Side-chain recognition between a minibinder and a DUF35 protein

The target was a DUF35 domain-containing protein from Comamonas serinivorans.

Target sequence: MPTSGAAPQAPASPAAPAAVQPLTREQALAPQARGARVRWWGGVDRVEADDAGRDCFTLRWGDTDADGWVQWPRDDRGLHPVVACGPGHYPRQLVQPFTLLHIEGRVVGTATVWGVPAPVLEIEVLERASDCLASETDWVKHPQCRSGRLLPE

Starting minibinder: MSEEEQREKMNALMQDYFDFLNDAQDIGKKFGLSKEQIEEAYQVARKGDEEDLKKLLSEFKPKSEEELEEIIKAMKRNLAALKEMLKKKAQ

Modelled complex:
Amino acid sequence: MPTSGAAPQAPASPAAPAAVQPLTREQALAPQARGARVRWWGGVDRVEADDAGRDCFTLRWGDTDADGWVQWPRDDRGLHPVVACGPGHYPRQLVQPFTLLHIEGRVVGTATVWGVPAPVLEIEVLERASDCLASETDWVKHPQCRSGRLLPE
Amino acid sequence: MSEEEQREKMNALMQDYFDFLNDAQDIGKKFGLSKEQIEEAYQVARKGDEEDLKKLLSEFKPKSEEELEEIIKAMKRNLAALKEMLKKKAQ
Repeated sequence: MPTSGAAPQAPASPAAPAAVQPLTREQALAPQARGARVRWWGGVDRVEADDAGRDCFTLRWGDTDADGWVQWPRDDRGLHPVVACGPGHYPRQLVQPFTLLHIEGRVVGTATVWGVPAPVLEIEVLERASDCLASETDWVKHPQCRSGRLLPE
Repeated sequence: MSEEEQREKMNALMQDYFDFLNDAQDIGKKFGLSKEQIEEAYQVARKGDEEDLKKLLSEFKPKSEEELEEIIKAMKRNLAALKEMLKKKAQ
């Protein structure tokens, strides 16, 4: 079976049997994007439990350039919100504002965040990237500064 | 501070952080450093010991001493922006 992706991408999720689609945030707002799987970066703005008691992240979306680097939107015109909800509760010390997340998820709908439309993802794979540069605790080898798979409690 | 003012402050801080990250990656791309190398360099630089930073960057085999100094200068300029953001975030 072919295993090719399109262009070089962020590391594939270990639990991603179906192909990830290279949708932008704006393309994921379309009704035909429902059910599509995406792999995006996001910076955490806040974490809140939904009505079912599962954590949802409000994120600022980050694109990936052709070389695989994350390009965050420049301060130009506005927010680029994404909502991503997991299957349970996550340790709050690991998902604080400014935490960088690499998310593989399925588009399940849309929401409005501060008056801006946002795609809503159901999280399938969540990885925490380093955020030590934004932390008051500045330990180069601190375990929480390292990337890694993040599971709900 | 009002809820709207707190939101606007958070938005500005998050944007400053993302601008810093973008600029740090641009430095890494310009000088051929990996994402891991540039992140490690900034962790060392943030601690303020320029000798440790020079030692680390020398291990990355810059093309010349002039290039090493260029990297240090660029990183310090960008780091000043991060430090200002962190001061505001802590308030």

All structures and effects on binding described here were computed, and none was measured.

The first variant changed Y to D at position 17, in the binder's first helix, where the tyrosine lay against target F98 and A134. The mutation was computed to be strongly unfavorable and was dropped. The aspartate only grazed F98, and binder L21, L82 and L86 lost contact with target W72, L133 and A134, respectively. A short, charged side chain was probably a poor substitute for a ring on this nonpolar surface.

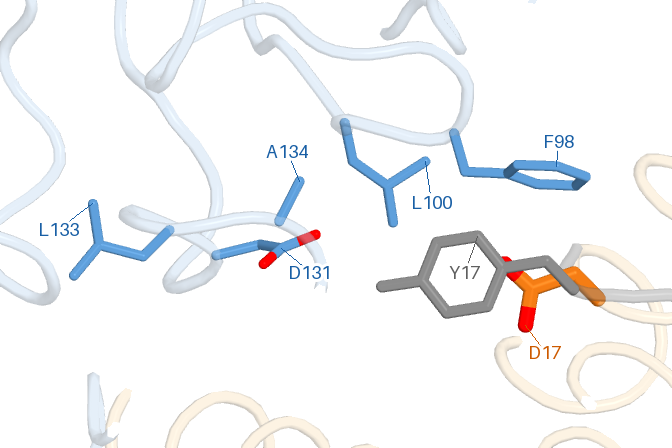
Y to D at position 17, with the old side chain in gray, the new one in orange and target residues, including F98, L133 and A134, in blue. These views use one predicted model apiece and draw its polar contacts as dashes; some don't hold up in repeat predictions, and the text doesn't count them.

One turn earlier in the helix, M to K at position 14 replaced a methionine that rested on target G43, R60 and F98. This variant came out behind the starting design in the prediction. The lysine formed a salt bridge with target D45 and still touched F98, but it left G43 and R60, and binder L13 lost F98. The ion pair may not have repaid the cost of partly burying a positive charge near an arginine.

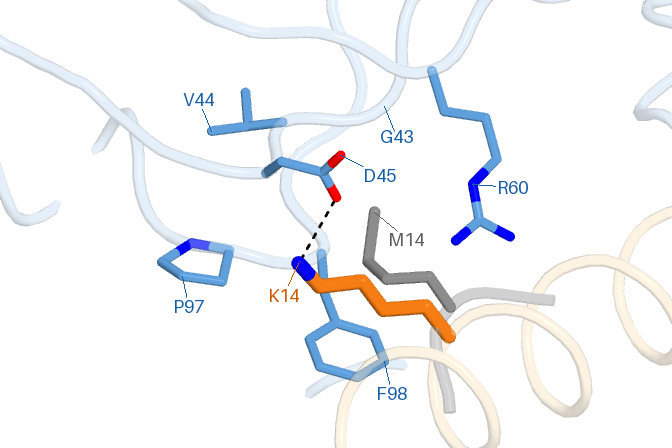
M to K at position 14, with target G43, D45, R60 and F98.

Q to N at position 25 shortened a first-helix residue that touched target W69 and hydrogen bonded to the backbone of target V70. The mutation was favored by the calculation, giving a new best design so far. The asparagine stayed against W69 without the hydrogen bond, while binder E39 reached target L133 and binder K89 bonded to the backbone of target A134. The shorter side chain may have let the binder settle more comfortably, although the local contacts did not explain the gain.

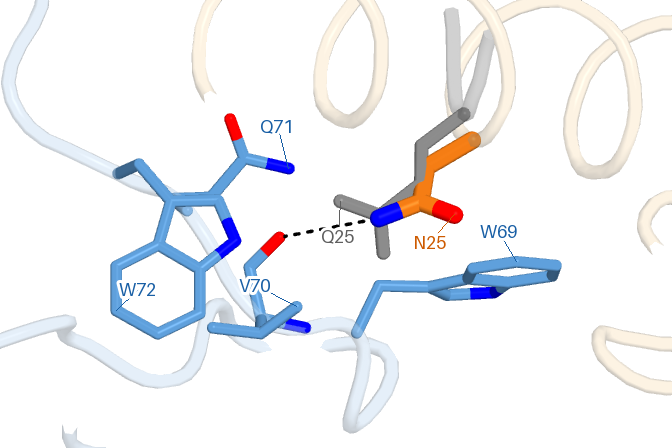
Q to N at position 25, with target W69, V70 and W72.

On that design, N to W at position 22 replaced an asparagine that lay against target W72 and R74 and hydrogen bonded to the W72 backbone. The variant came out far behind in the prediction. The tryptophan touched target W69 instead, and other interactions disappeared, among them the salt bridge from binder D23 to target R74. The indole apparently could not fit where the small amide had met the target backbone.

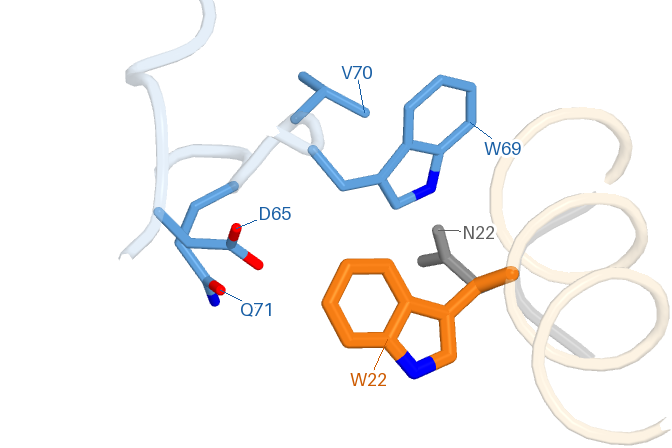
N to W at position 22, with the old binder laid onto the new pose and target D65, W69, V70 and Q71 drawn.

M to F at position 14 put an aromatic ring in place of the methionine on target G43, R60 and F98. It was computed to be favorable and joined N25 in the best design so far. The phenylalanine kept those partners and added target D45, while binder Y17 gained target L100 and binder I38 gained target W69. A flat, uncharged ring probably filled this site more fully than a flexible chain.

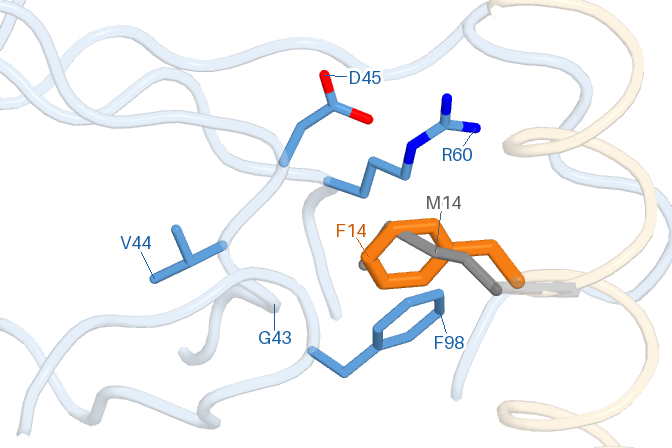
M to F at position 14, with target G43, D45, R60 and F98.

The next variant combined N to D at position 11 with E to K at position 59. Binder N11 hydrogen bonded to target R60, whereas E59, in the third helix, had no lasting contact with the target. The pair came out about level in the prediction and was not kept. The aspartate made a salt bridge with R60 and touched target R77, and the lysine found no partner. The added attraction may have been offset by the cost of removing water from a carboxylate.

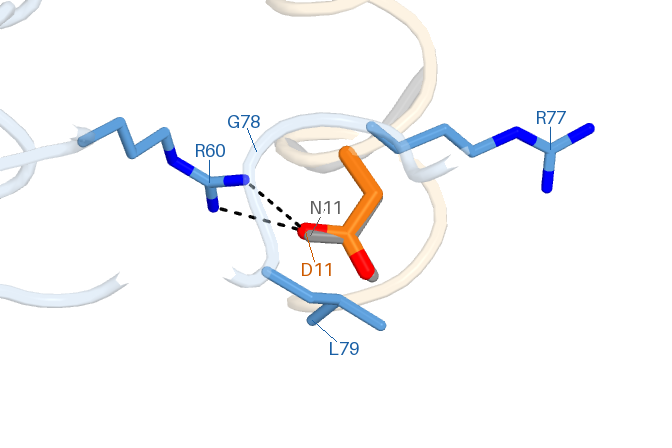
N to D at position 11, with target R60, R77 and L79.

F to W at position 14 was made together with Y to H at position 17. The phenylalanine had covered target G43, D45, R60 and F98, and the tyrosine target F98, L100 and A134. The combination was heavily disfavored by the calculation. Although the tryptophan reached target V44 and hydrogen bonded to D45, the histidine gave up L100 and A134 for target L133, which binder R46 and L82 no longer touched. Excess bulk at 14, a smaller and more polar ring at 17, or both could have been responsible.

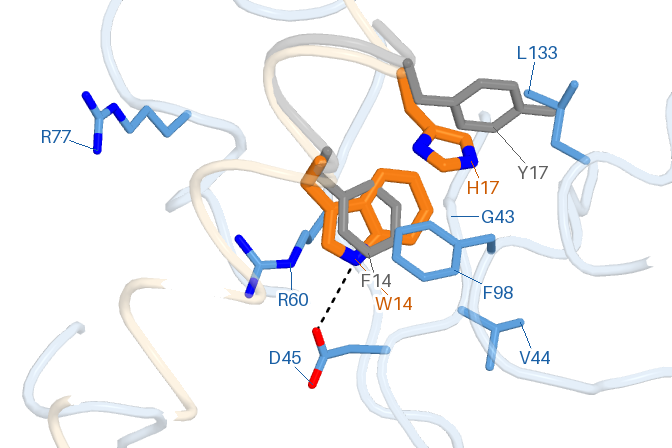
F to W at position 14 and Y to H at position 17, with target V44, D45, R60, F98 and L133.

Another variant paired A to S at position 12 with R to A at position 46. Binder A12 made no persistent target contact, but R46, in the second helix, hydrogen bonded to the backbone of target C132, L133 and S135. The pair was computed to be roughly neutral and was set aside. The serine stayed out of the interface, and the new alanine touched target W139 with none of the arginine's bonds. Those bonds perhaps added little over the ones water could supply.

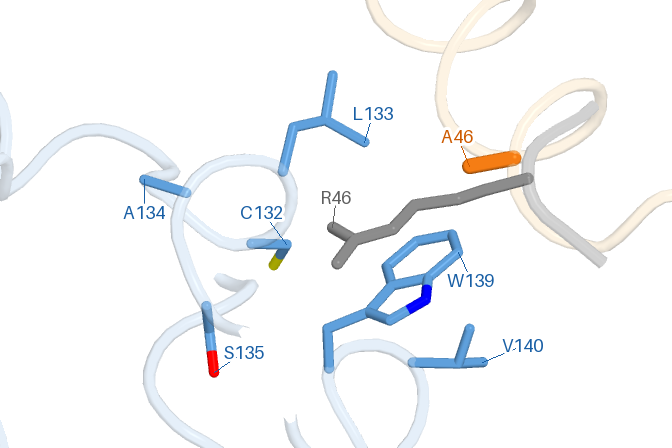
R to A at position 46, with target C132, L133, S135 and W139.

A to K at position 24 was introduced with K to P at position 35. The alanine had no regular partner on the target, while binder K35, in the second helix, lay against target G68 and W69 and bonded to the G68 backbone. This variant came out ahead in the prediction, and both mutations were carried forward. The new lysine leaned on target L133, and the proline kept G68 and W69 without the hydrogen bond. Elsewhere, binder E8 gained a salt bridge with target R77, and binder Y17 lost target A134. The lysine's hydrocarbon stem may have extended the nonpolar contact, or proline may have stiffened the start of its helix, but neither mutation was tested alone.

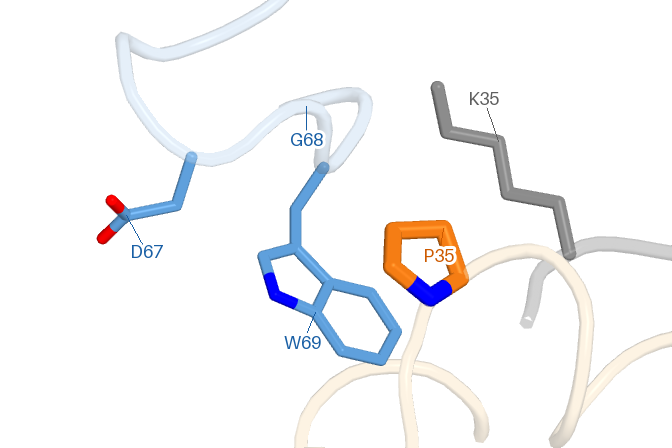
K to P at position 35, with target D67, G68 and W69.

N to V at position 25 removed an amide that, in the updated design, both touched target W69 and bonded to the backbone of target V70. The calculation showed no real preference, so asparagine stayed. Valine retained only the W69 contact. Together with the earlier glutamine result, this suggested that compact size mattered more here than the hydrogen bond.

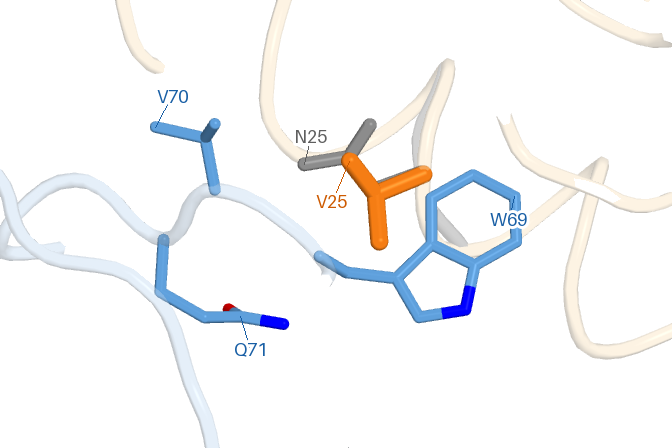
N to V at position 25, with target W69, V70 and Q71.

F to M at position 14 was then combined with Q to E at position 43. The phenylalanine now spanned target G43, V44, D45, R60 and F98, while the glutamine, in the second helix, only brushed target C132 and L133. The variant was disfavored by the calculation. Methionine held just R60 and F98, and glutamate made no stable contact. Thinner packing at 14 seemed the likelier cause, though this variant could not separate the two mutations.

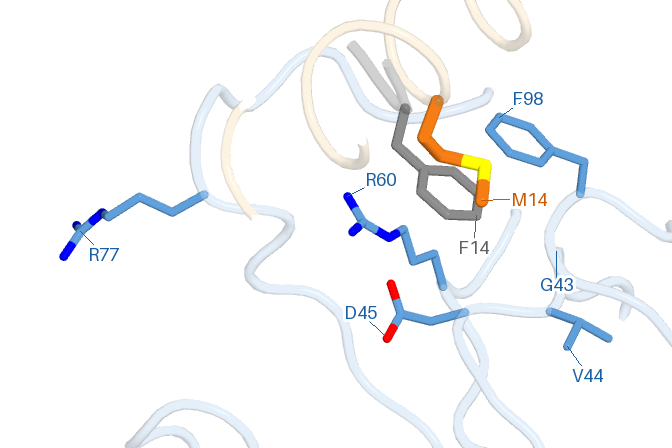
F to M at position 14 in the paired variant, with target G43, V44, D45, R60 and F98.

Made alone, F to M at position 14 took the same ring away from target G43, V44, D45, R60 and F98. It too was computed to be unfavorable. Methionine again reached only R60 and F98, binder M10 lost target D45, and binder E8 and N11 lost target R77. This mutation was therefore sufficient for a predicted loss, probably because the ring both filled its own site and helped seat the preceding turns of the helix.

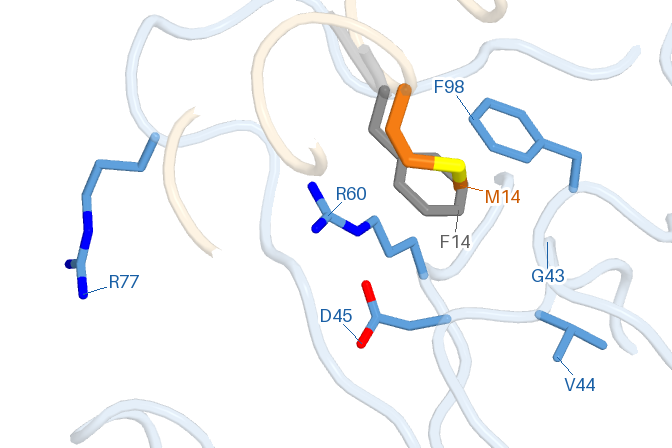
F to M at position 14 alone, with target G43, V44, D45, R60, R77 and F98.

In the fourth helix, L to F at position 86 enlarged a residue that sat against target A134. The variant came out about even in the prediction and was not adopted. The phenylalanine had no consistent target contact, while binder Y17 gained a hydrogen bond to the backbone of target F98. The leucine's contact was presumably minor, or the new bond made up for it.

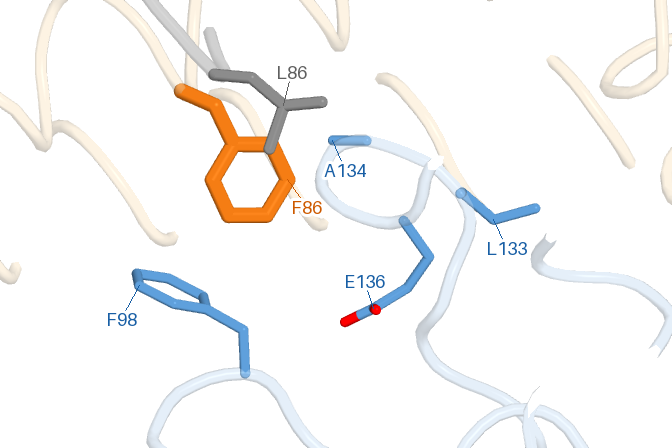
L to F at position 86, with target F98, L133 and A134.

F to V at position 18 and L to I at position 21 altered adjacent turns of the first helix. The phenylalanine had contacted target R60, W72 and G78, and the leucine target W72 and L100. In the prediction, the pair came out behind the best design so far. The binder shifted on the target, with valine keeping only W72, isoleucine keeping only L100, and binder F14 now reaching W72. Loss of the ring, or the different shape and lower helix propensity of β-branched residues, may have spoiled the fit; the individual effects were not resolved.

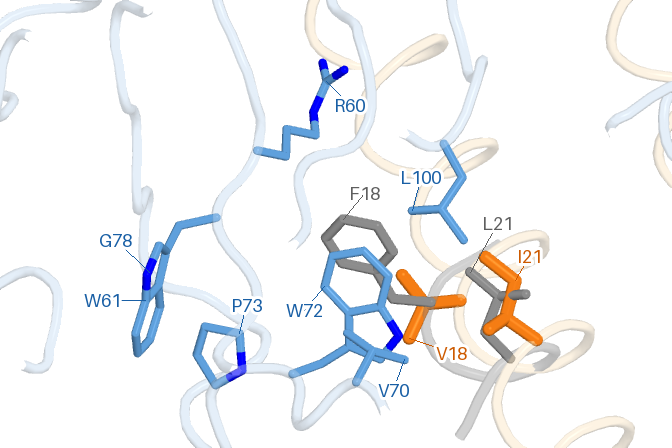
F to V at position 18 and L to I at position 21, with target R60, W72, G78 and L100.

D to N at position 26 neutralized a first-helix residue that formed a salt bridge with target R74. The effect was computed to be negligible, and aspartate was retained. The asparagine did not engage the target, but binder D19 took up a salt bridge with R74, which plausibly compensated.

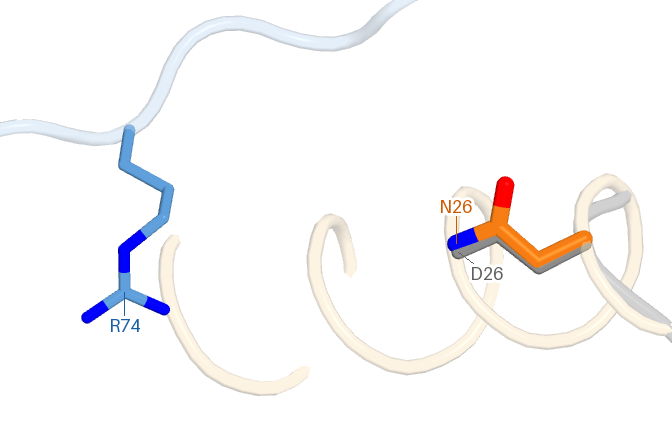
D to N at position 26, with target R74.

Q to E at position 43, on its own, placed a charge where the glutamine had skimmed target C132 and L133. It was neither favored nor disfavored by the calculation and was left out. The glutamate had no enduring target contact, consistent with a peripheral position and with position 14 having caused the loss in the earlier pair.

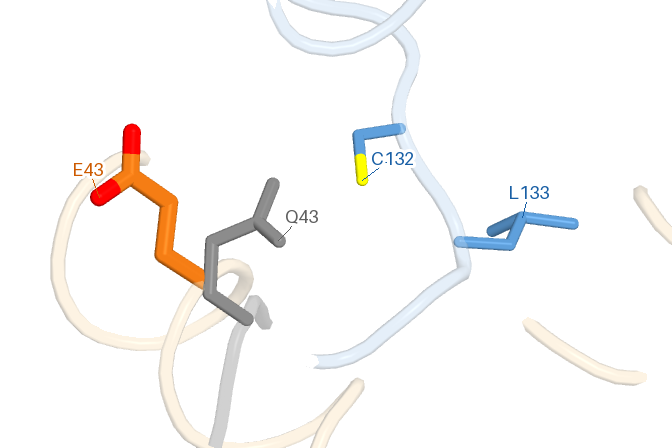
Q to E at position 43, with target C132 and L133.

L to F at position 33 changed a residue in the loop after the first helix that made only glancing contact with target W69. The prediction put the variant level with the best design so far, and leucine remained. The phenylalanine touched W69 just as lightly, so the loop probably lay too far out for a ring to help.

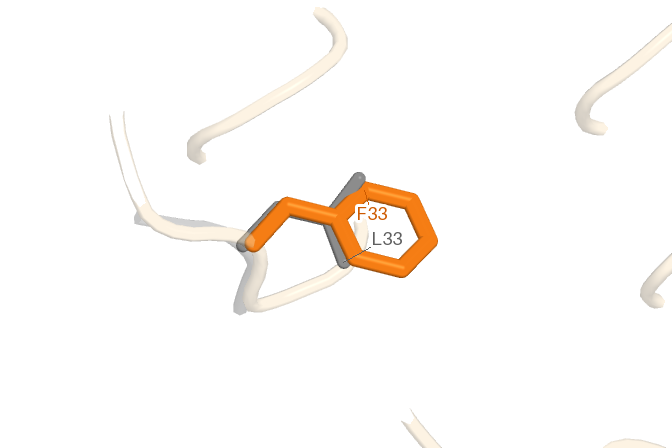
L to F at position 33, with no target residue near enough to be drawn.

N to S at position 22 shortened the asparagine that nestled against target W72 and R74 and bonded to the W72 backbone. The mutation was computed to be unfavorable. Serine lost the hydrogen bond and scarcely reached either residue. Since tryptophan had also been disfavored, the site appeared to call for a polar group of about asparagine's length.

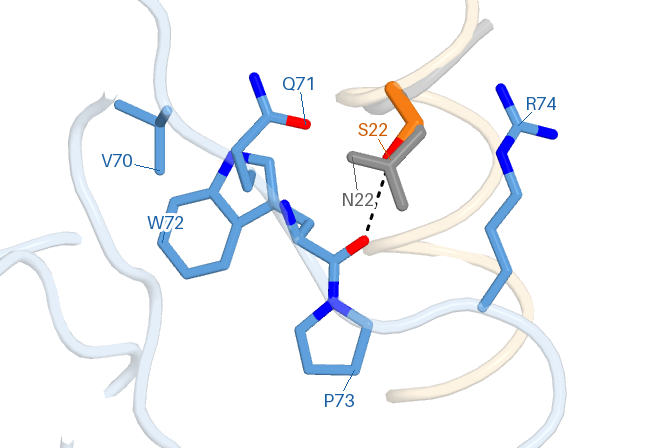
N to S at position 22, with target W72, P73 and R74.

The best design overall carried Q to N at position 25, M to F at position 14, A to K at position 24 and K to P at position 35. It came out far ahead of the starting design in the prediction, and its interface was modelled with confidence.

Final minibinder: MSEEEQREKMNALFQDYFDFLNDKNDIGKKFGLSPEQIEEAYQVARKGDEEDLKKLLSEFKPKSEEELEEIIKAMKRNLAALKEMLKKKAQ

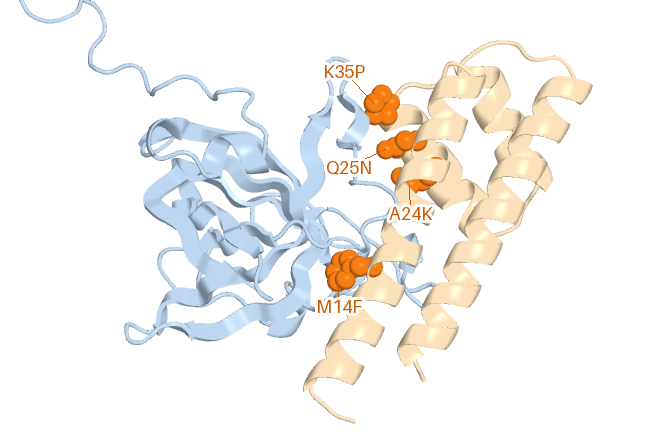
The whole final complex, with the target in pale blue, the binder in pale orange and the side chains that differ from the start as orange spheres.

Against this target, the predictions favored a first helix presenting aromatic and aliphatic side chains to the surface formed by target R60, W72, F98 and L100. Binder position 14 did best with phenylalanine, ahead of methionine, which in turn was ahead of lysine. Tyrosine was preferred at 17, and phenylalanine at 18 with leucine at 21 was preferred as a pair. Further along, the calculations favored asparagine at 22, within reach of the target W72 backbone, and a compact residue, asparagine or valine, at 25 beside target W69. Lysine at 24 and proline at 35 were favorable together.

The changes to avoid, by the same predictions, were lysine at 14, aspartate at 17, a much larger or a smaller residue at 22, tryptophan at 14 combined with histidine at 17, and valine at 18 combined with isoleucine at 21. The variants at binder positions 11, 12, 26, 33, 43, 46, 59 and 86 made little difference. On the whole, predicted binding responded more to the fit of side chains along the first helix than to the addition or removal of a salt bridge.